Designing an antibody against a putative Se/S carrier protein

An antibody at this site has to satisfy different kinds of chemistry at once: nonpolar side chains on a helix and strands, and polar and positively charged groups on the neighboring loops. The target is a putative Se/S carrier protein-like domain-containing protein from Gemmatimonadota, and the binder is an antibody Fv. All structures and binding effects described here are computed, not measured.

Target sequence: MTPVFTFQTTHHALWAEEVAAAHGVPVEVIPAPPAARARCSLALETLPEEVEPLAALLDTEGVPHALFTPVH

Starting antibody: VH: QVQLQQSGSEMARPGASVKLPCKASGDIILYHNIHWVKQRHGHGPEWIGNILPLYGFTNYAEKFKNKVTLTVDRSSRTVYMHLSRLTSEDSAVYYCTRLNDDDGLDYWGQGTSLTVSS VL: DILMTQTPLSLPVSLGDQASISCRSSQNLLHSDGIIYLEWYLQRPGQSPKLLIYKVSNRFSGVPDRFSGSGSGTDFTLKISRVEAEDLGIYYCFQNDEGSSTFGGGTKLEIK

Folding the sequences together gives this model.
């Protein structure tokens, strides 16, 4: 299962989407998986090969986030 | 600032459905979850669920999953709570309220009093 | 669902008294992010609830400093150092979990 990006606030999720767009990383906004227990109801999904690059970009930009790997 | 406008009173017959509006009258509300709370006369509040208006994503308390549907009309900045298969147990005041990302439920509508009677 | 139990159910006071209201959760409220999303609300007669305290101990804007919140784990307390007439009403604790939020049953603060 491909990890998804989860967030503490809607602001952080939208900021992450903006960073992804600025760097040409394709993302889709999805409902945060209930099992993630994320504070924000938005999550970002991307291609498997983009997960590590996007996480690095978000770290560089200072965007708080977490990765959650859905089971099943 | 943000104000949440609700209708004051609604009446319905058992078995019917009703659609309760919650309209933002200030700054853009799309980016904050709108929560709904039921309070029967003489009782404490019960959390029903929420919606994020920007994307329409919803969460519901288990008790309300088969009773309530939350929707949004983004152009009118109005969230709707749909109640189905009404019974007298649905008679209550229904509040909409905004979750600030860090501050809890900081703005509350004045509530809609729903009366379900024969 | 997480049960939120408040005590006492009714708290008679004289104006100027200290008041203390307890809230206990059925499970630890510490979120994986290290934050406890526990809030307190006051509902005056005929009004919608109003936010007093969020994240256990932070006063919402405009809330007087005579209100203070504390606690951890499963035990939480709201204190009013000197009760005024506008403080009368019903107090609710609330655990704010995005998928399953729960109010306590309430504590009525009323004149002795």
């Amino acid at each position: 299962m491909t990890p998804v990006f989860t967030f503490q606030t809607t602001h952080h999720a939208l900021w992450a989407e903006e960073v992804a767009a600025a760097h040409g990383v394709p993302v889709e906004v999805i409902p945060a998986p209930p099992a993630a227990r994320a504070r924000c109801s938005l999550a970002l999904e991307t291609l498997p090969e983009e997960v590590e690059p996007l996480a690095a970009l978000l770290d560089t930009e200072g965007v708080p986030h977490a990765l959650f790997t859905p089971v099943h | 600032q943000v104000q949440l406008q609700q209708s004051g009173s609604e009446m319905a017959r058992p078995g019917a459905s009703v659609k309760l509006p919650c309209k933002a009258s200030g700054d853009i509300i799309l980016y904050h979850n709108i929560h709904w709370v039921k309070q029967r006369h003489g009782h404490g509040p019960e959390w029903i669920g929420n919606i994020l208006p920007l994307y329409g994503f919803t969460n519901y308390a288990e008790k309300f999953k088969n009773k309530v549907t939350l929707t949004v009309d983004r152009s009118s900045r109005t969230v709707y709570m749909h109640l189905s298969r009404l019974t007298s147990e649905d008679s209550a005041v229904y509040y909409c309220t905004r979750l600030n990302d860090d501050d809890g439920l900081d703005y509350w509508g004045q509530g809609t009093s729903l009366t379900v009677s024969s | 669902d997480i049960l939120m139990t408040q005590t006492p159910l009714s708290l008679p006071v004289s104006l100027g008294d200290q008041a203390s209201i307890s809230c206990r959760s059925s499970q630890n409220l510490l979120h994986s992010d290290g934050i406890i999303y526990l809030e307190w609300y006051l509902q005056r007669p005929g009004q919608s609830p109003k936010l007093l305290i969020y994240k256990v101990s932070n006063r919402f804007s405009g809330v007087p400093d005579r209100f203070s919140g504390s606690g951890s784990g499963t035990d939480f307390t709201l204190k009013i150092s000197r009760v005024e007439a506008e403080d009368l009403g019903i107090y609710y604790c609330f655990q704010n979990d995005e998928g399953s939020s729960t109010f306590g049953g309430g504590t009525k603060l009323e004149i002795k």

H: and L: mark heavy and light chain residues; target residues have no prefix. Numbering is sequential along each chain. Each mutant is made from and compared with the baseline, the best design so far, and its mutations are kept only if it becomes the new baseline.

Q: What do H:F57S in CDR-H2 and L:Y37L in CDR-L1 do together?

A: They are predicted to diminish binding greatly. In the baseline, H:F57 rests on the nonpolar strand residues V29, I30, P31 and L42, while L:Y37 hydrogen bonds to Q8 and lies against R39. The mutant cannot be placed reliably on the target, and the loss of either ring could be responsible.

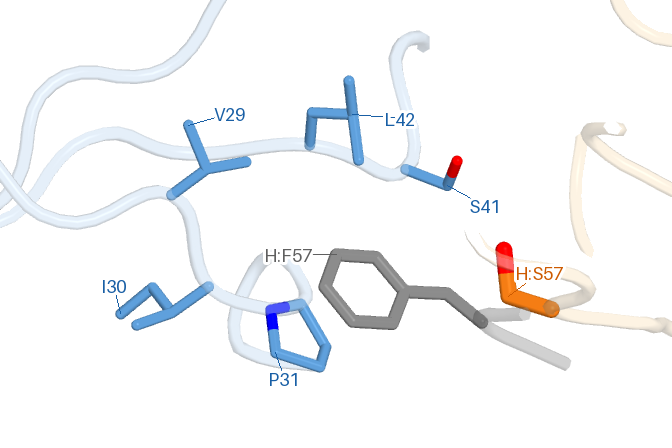
H:F57S beside V29, I30, P31 and L42, with the old side chain gray, the new one orange and target residues blue. The close-ups each come from a single predicted structure, whose polar contacts are dashed; the description keeps to bonds found in a majority of the models.

Q: How does L:D97W in CDR-L3 fare?

A: Predicted binding is reduced. The aspartate forms a salt bridge with R37; tryptophan instead leans on R39 and hydrogen bonds to the backbone of A38 and R39. The heavy chain gains contacts with T10 and E17, but H:Y55 leaves L42 and H:F57 leaves I30. The gains apparently do not repay the lost charge pair and packing.

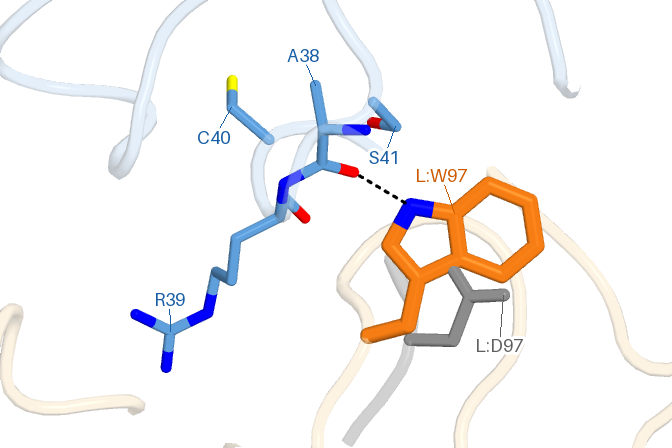
L:D97W near A38, R39, C40 and S41, with the old binder overlaid on the new pose.

Q: What if H:F57H is combined with L:D97Y?

A: This mutant is far inferior by the score. It puts a smaller, more polar ring in place of phenylalanine and removes the acid that pairs with R37. Either could hurt, and no dependable structure shows which.

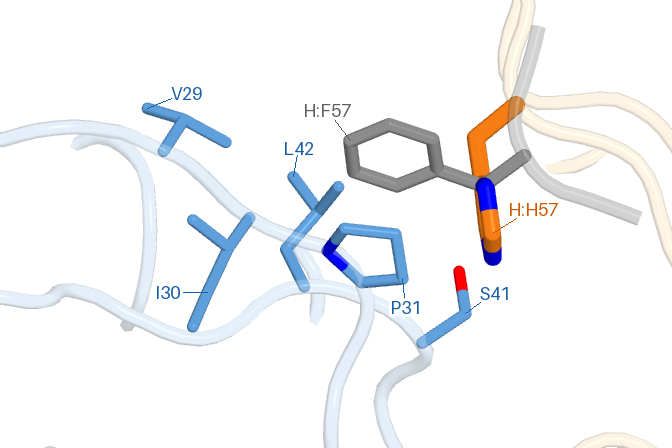
H:F57H with V29, I30, P31 and L42.

Q: What is the effect of H:N33S in CDR-H1?

A: Predicted binding is essentially unchanged. The asparagine only grazes S41, and the shorter serine makes no lasting contact, so there seems little to lose. H:D101 also slips away from T9.

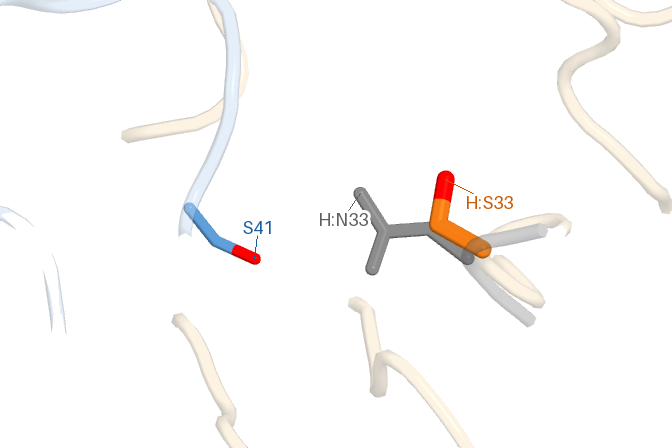
H:N33S next to S41.

Q: What happens with L:E98P in CDR-L3?

A: It is predicted to bind more tightly and becomes the baseline. Glutamate lies against R39 without a salt bridge, whereas proline touches both A38 and R39. L:N96 gains a hydrogen bond to R39 and H:L52 reaches S41, although L:H31 lets go of R37 and R39, and H:D101 of T9. Proline restricts the backbone and may hold this loop in a suitable shape.

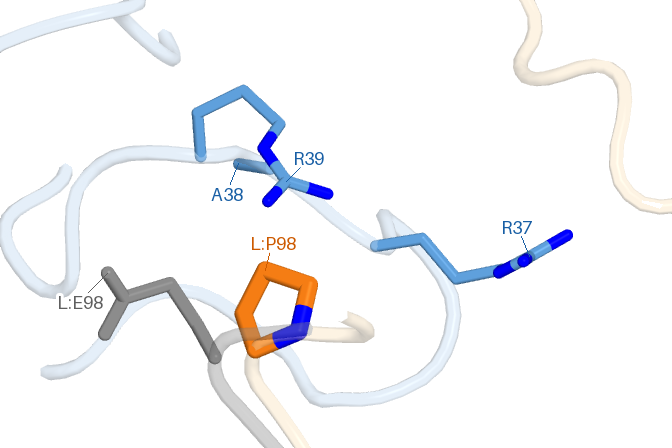
L:E98P beside R37, A38 and R39.

Q: How do H:F57D and the CDR-H3 mutation H:D103N compare with this baseline?

A: They are predicted to destabilize the complex severely, leaving no trustworthy pose. Aspartate would bring a charge to the nonpolar strand patch, while neutral asparagine cannot keep the salt bridge that H:D103 now makes with R39.

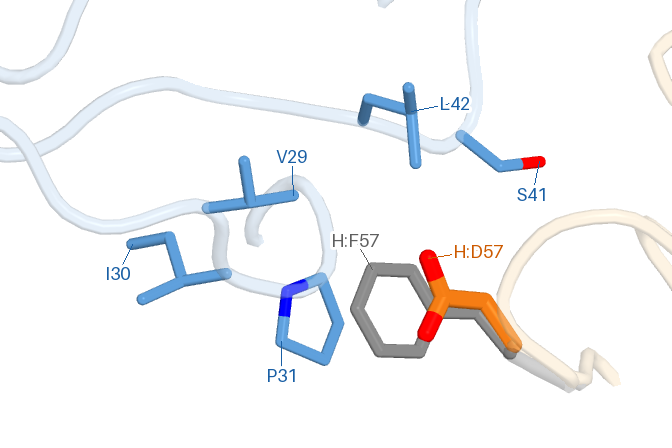
H:F57D near V29, I30, P31 and L42, with the mutant overlaid on the earlier pose.

Q: What about H:D103R with L:D97Y?

A: The pair is predicted to bind more weakly. H:R103 has no stable contact in place of the salt bridge to R39, and L:Y97 merely rests against R37. Removing acids that face arginines plausibly explains the result. L:N96 also loses a hydrogen bond to R39, though H:D101 and L:H31 gain hydrogen bonds to the same target loop.

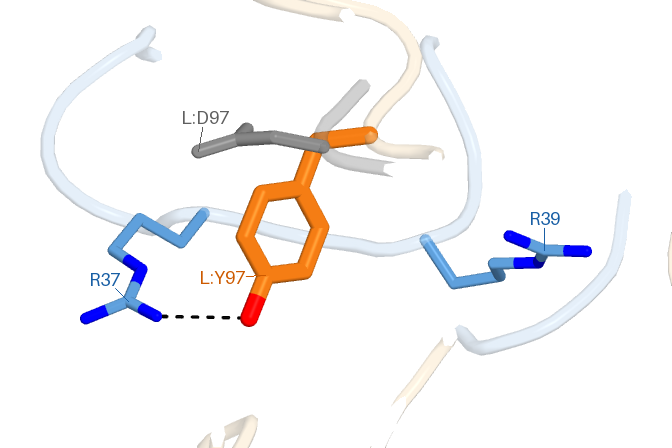
L:D97Y with R37 and R39.

Q: What follows from H:L52A and H:N59G in CDR-H2?

A: The mutant is about level by the score. H:L52 sits against S41 and L42, which alanine hardly reaches, and glycine drops a faint contact with S41. L:H31 regains its hydrogen bond to the R37 backbone, so the losses may be minor or offset.

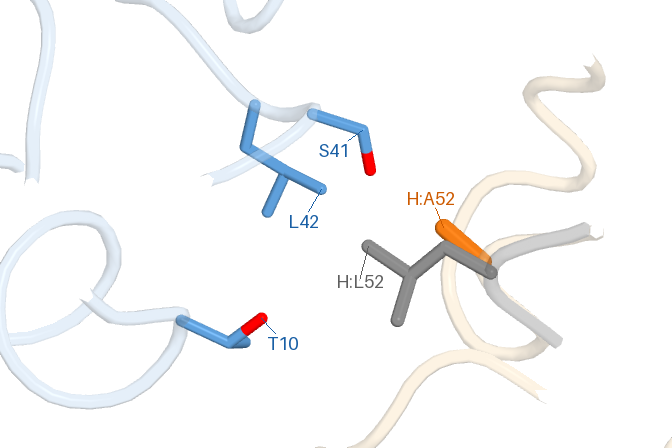
H:L52A near T10, S41 and L42.

Q: How does H:F57L fare alongside H:D103E?

A: Predicted binding is sharply reduced, and the mutant's position is uncertain. Leucine is still nonpolar and glutamate still acidic, which suggests that shape or reach matters at the strand patch, at R39, or at both.

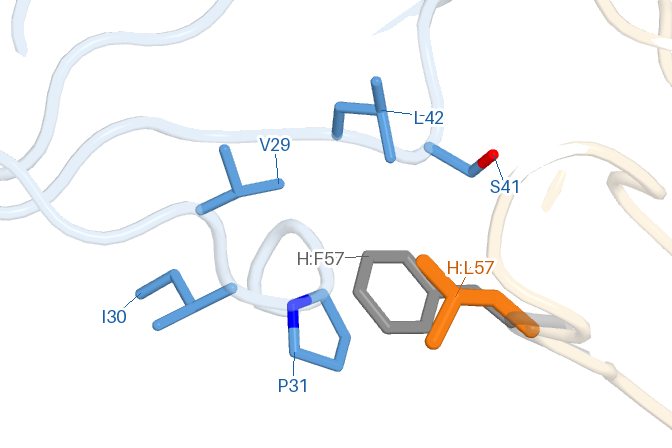
H:F57L beside V29, I30, P31 and L42.

Q: What do H:Y31D in CDR-H1 and H:F57A do?

A: The mutant is predicted to bind far more weakly. H:Y31 covers T10 and L14 on the helix, and its backbone hydrogen bonds to T10. The mutations take aromatic rings away from both helix and strands, and no credible pose remains to separate their effects.

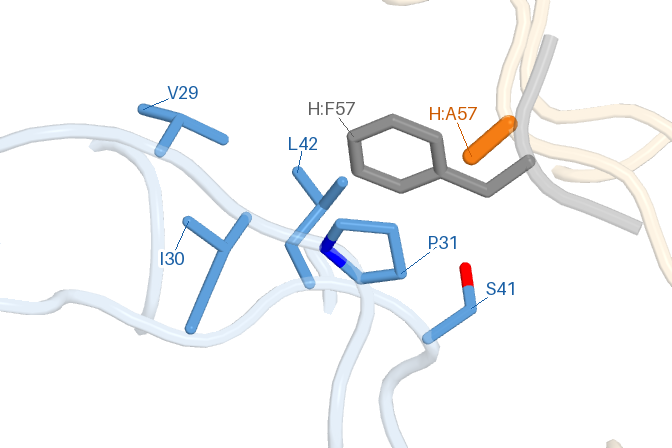
H:F57A with V29, I30, P31 and L42.

Q: What is the result of H:Y55K in CDR-H2 with L:Q95H in CDR-L3?

A: They are predicted to boost binding, and both join the baseline. Lysine touches V29 and L42 as tyrosine does, presumably through its hydrocarbon stem. Histidine brushes R37, where glutamine has no regular contact. L:H31 recovers its hydrogen bond to the R37 backbone, and L:P98 now meets R37. Neither mutation can be credited alone.

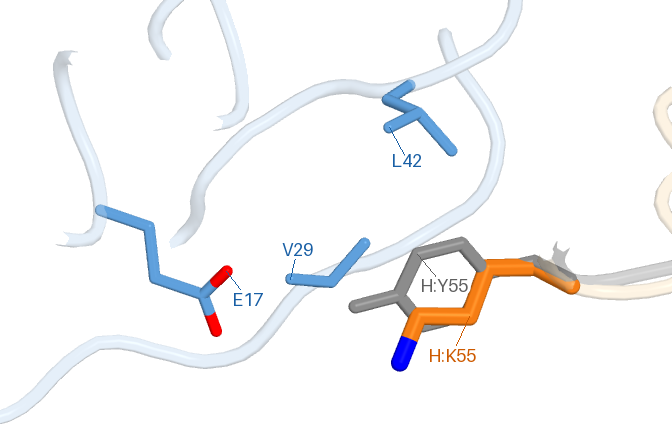
H:Y55K near E17, V29 and L42.

Q: What about H:I29F in CDR-H1 with L:I35V in CDR-L1?

A: Predicted binding stays about the same. Neither side chain at heavy position 29 engages the target, and valine gives up only a glancing contact with Q8.

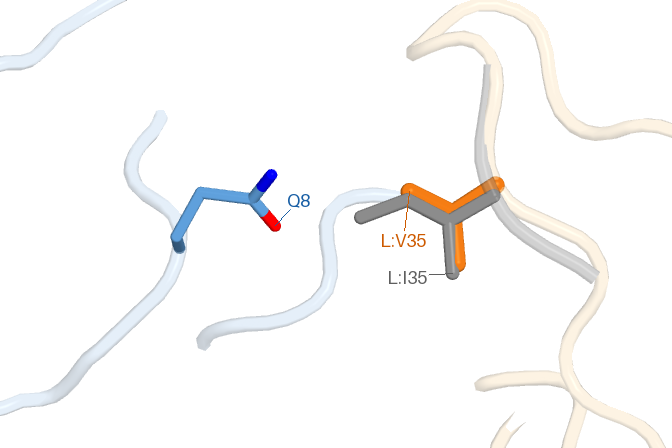
L:I35V next to Q8.

Q: How do H:N33P and the CDR-L3 mutation L:S100N fare?

A: They are predicted to destabilize the complex. In this baseline H:N33 hydrogen bonds to S41, which proline's side chain cannot do. H:L52 also loses S41, and L:P98 loses R37. Light position 100 has no steady contact either way, making proline the likelier cause.

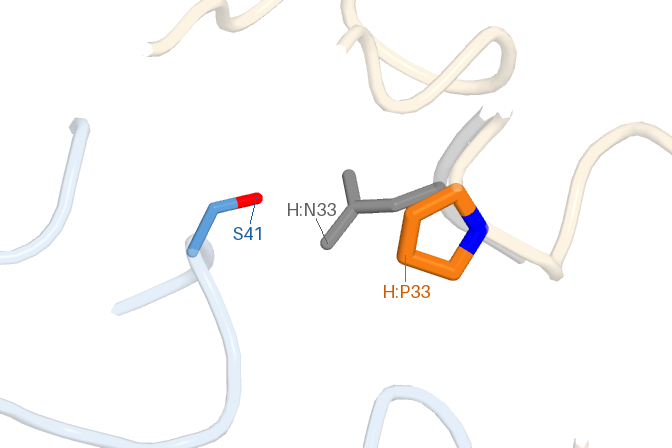
H:N33P next to S41.

Q: What happens when H:F57L is paired with L:D97F?

A: The mutant is much inferior by the score and has no reliable placement. It gives up both the ring lying on I30, P31 and L42 and the salt bridge to R37, so the cost may be shared.

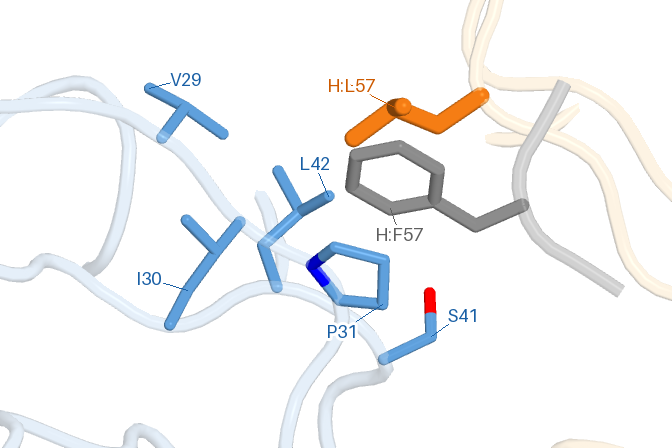
H:F57L near V29, I30, P31 and L42.

Q: What do L:I35V and L:S100N do together?

A: They leave predicted binding about unchanged. Only the faint touch on Q8 disappears, and L:N100 still finds no partner. Tolerance of L:S100N here points to H:N33P as the source of the earlier loss.

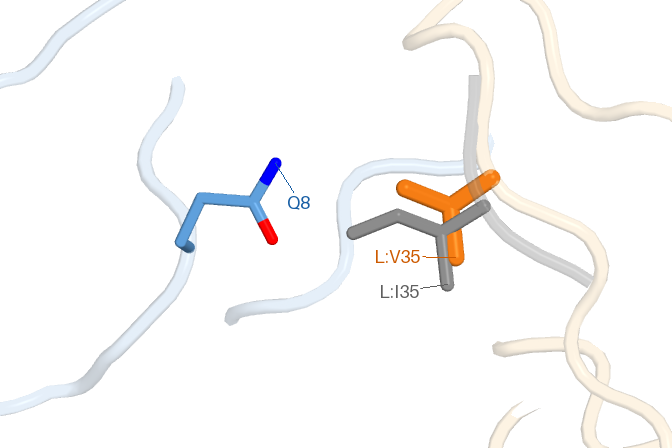
L:I35V with Q8.

Q: How does H:I28S with H:I29F, both in CDR-H1, compare?

A: Predicted binding is improved, and this becomes the baseline. The contacts do not explain why. Neither position holds the target before or after, while H:D103 loses its salt bridge with R39 and L:P98 loses R37 and A38.

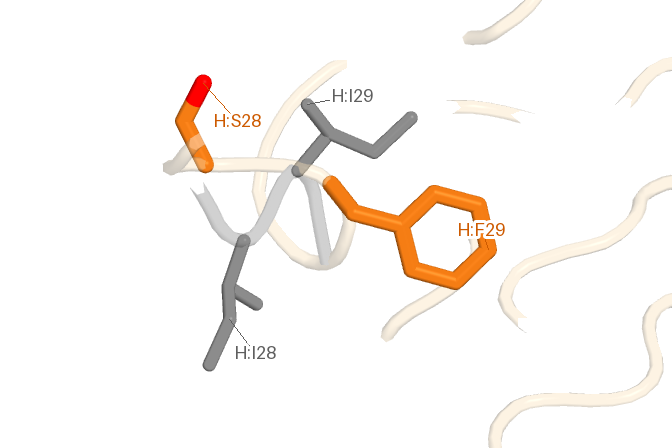
H:I28S and H:I29F, with no target residue close enough to draw.

Q: What follows from H:Y31N with L:N96Q in CDR-L3?

A: They are predicted to diminish binding greatly. H:N31 keeps the backbone hydrogen bond and packing with T10 but no longer covers L14. The longer L:Q96 loses asparagine's hydrogen bonding to R39 and scarcely meets it. L:H31 also leaves R39, and L:D33 loses its hydrogen bond to Q8. Both mutations could contribute.

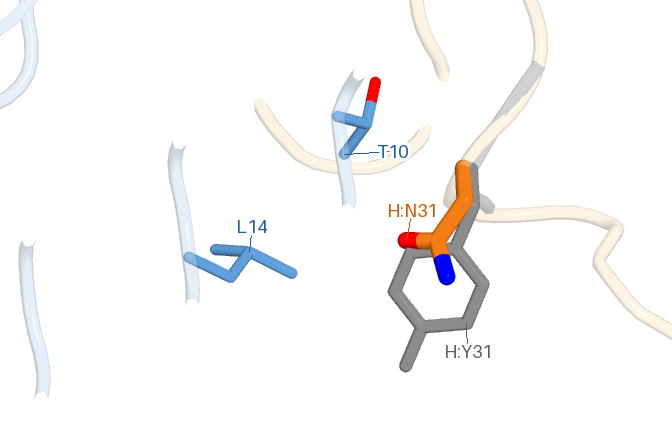
H:Y31N beside T10 and L14.

Q: What does H:F57L do alone?

A: It is predicted to bind far more weakly. Leucine keeps P31 and L42 and adds S41, but loses I30. Nearby, H:N33 and H:L52 part from S41, and H:K55 from V29. This isolates the position: being nonpolar is not enough, and the broad, flat ring probably helps seat its neighbors too.

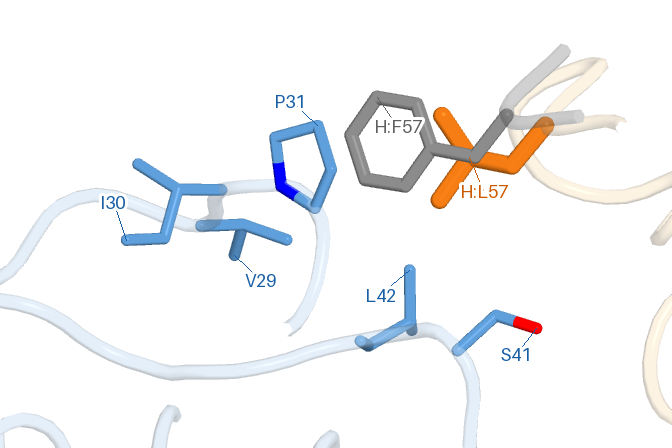
H:F57L with V29, I30, P31, S41 and L42.

The best design carries H:I28S, H:I29F, H:Y55K, L:Q95H and L:E98P. It is far superior to the start by the score, and its interface is predicted with confidence.

Final antibody: VH: QVQLQQSGSEMARPGASVKLPCKASGDSFLYHNIHWVKQRHGHGPEWIGNILPLKGFTNYAEKFKNKVTLTVDRSSRTVYMHLSRLTSEDSAVYYCTRLNDDDGLDYWGQGTSLTVSS VL: DILMTQTPLSLPVSLGDQASISCRSSQNLLHSDGIIYLEWYLQRPGQSPKLLIYKVSNRFSGVPDRFSGSGSGTDFTLKISRVEAEDLGIYYCFHNDPGSSTFGGGTKLEIK

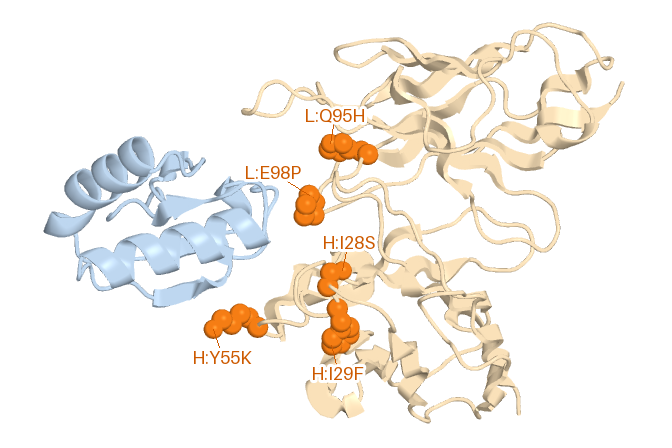
The final complex, with the target pale blue, the binder pale orange and side chains that differ from the start as orange spheres.

The predictions favor nonpolar cover from the heavy chain, most clearly phenylalanine at H:57 over I30, P31 and L42. Every mutant replacing it fares far worse, though only leucine is tested alone. H:K55 and H:L52 flank it, and H:Y31 and H:L54 cover L14. Shortening H:L52 or H:N33 is tolerated in the backgrounds tried, but proline at H:33 looks best avoided.

At the target's loops, the predictions favor polar partners from the light chain: L:N96 for R39, L:H31 for the R37 backbone and L:D33 for Q8, with L:Y37 and proline at L:98 lying against R39. Avoid combining H:Y31N with L:N96Q. Aspartate is the safer choice at L:97 and H:103, although their salt bridges are not among the final contacts and H:103 is never changed alone. Every mutant with an aromatic residue at L:97 is predicted to bind more weakly.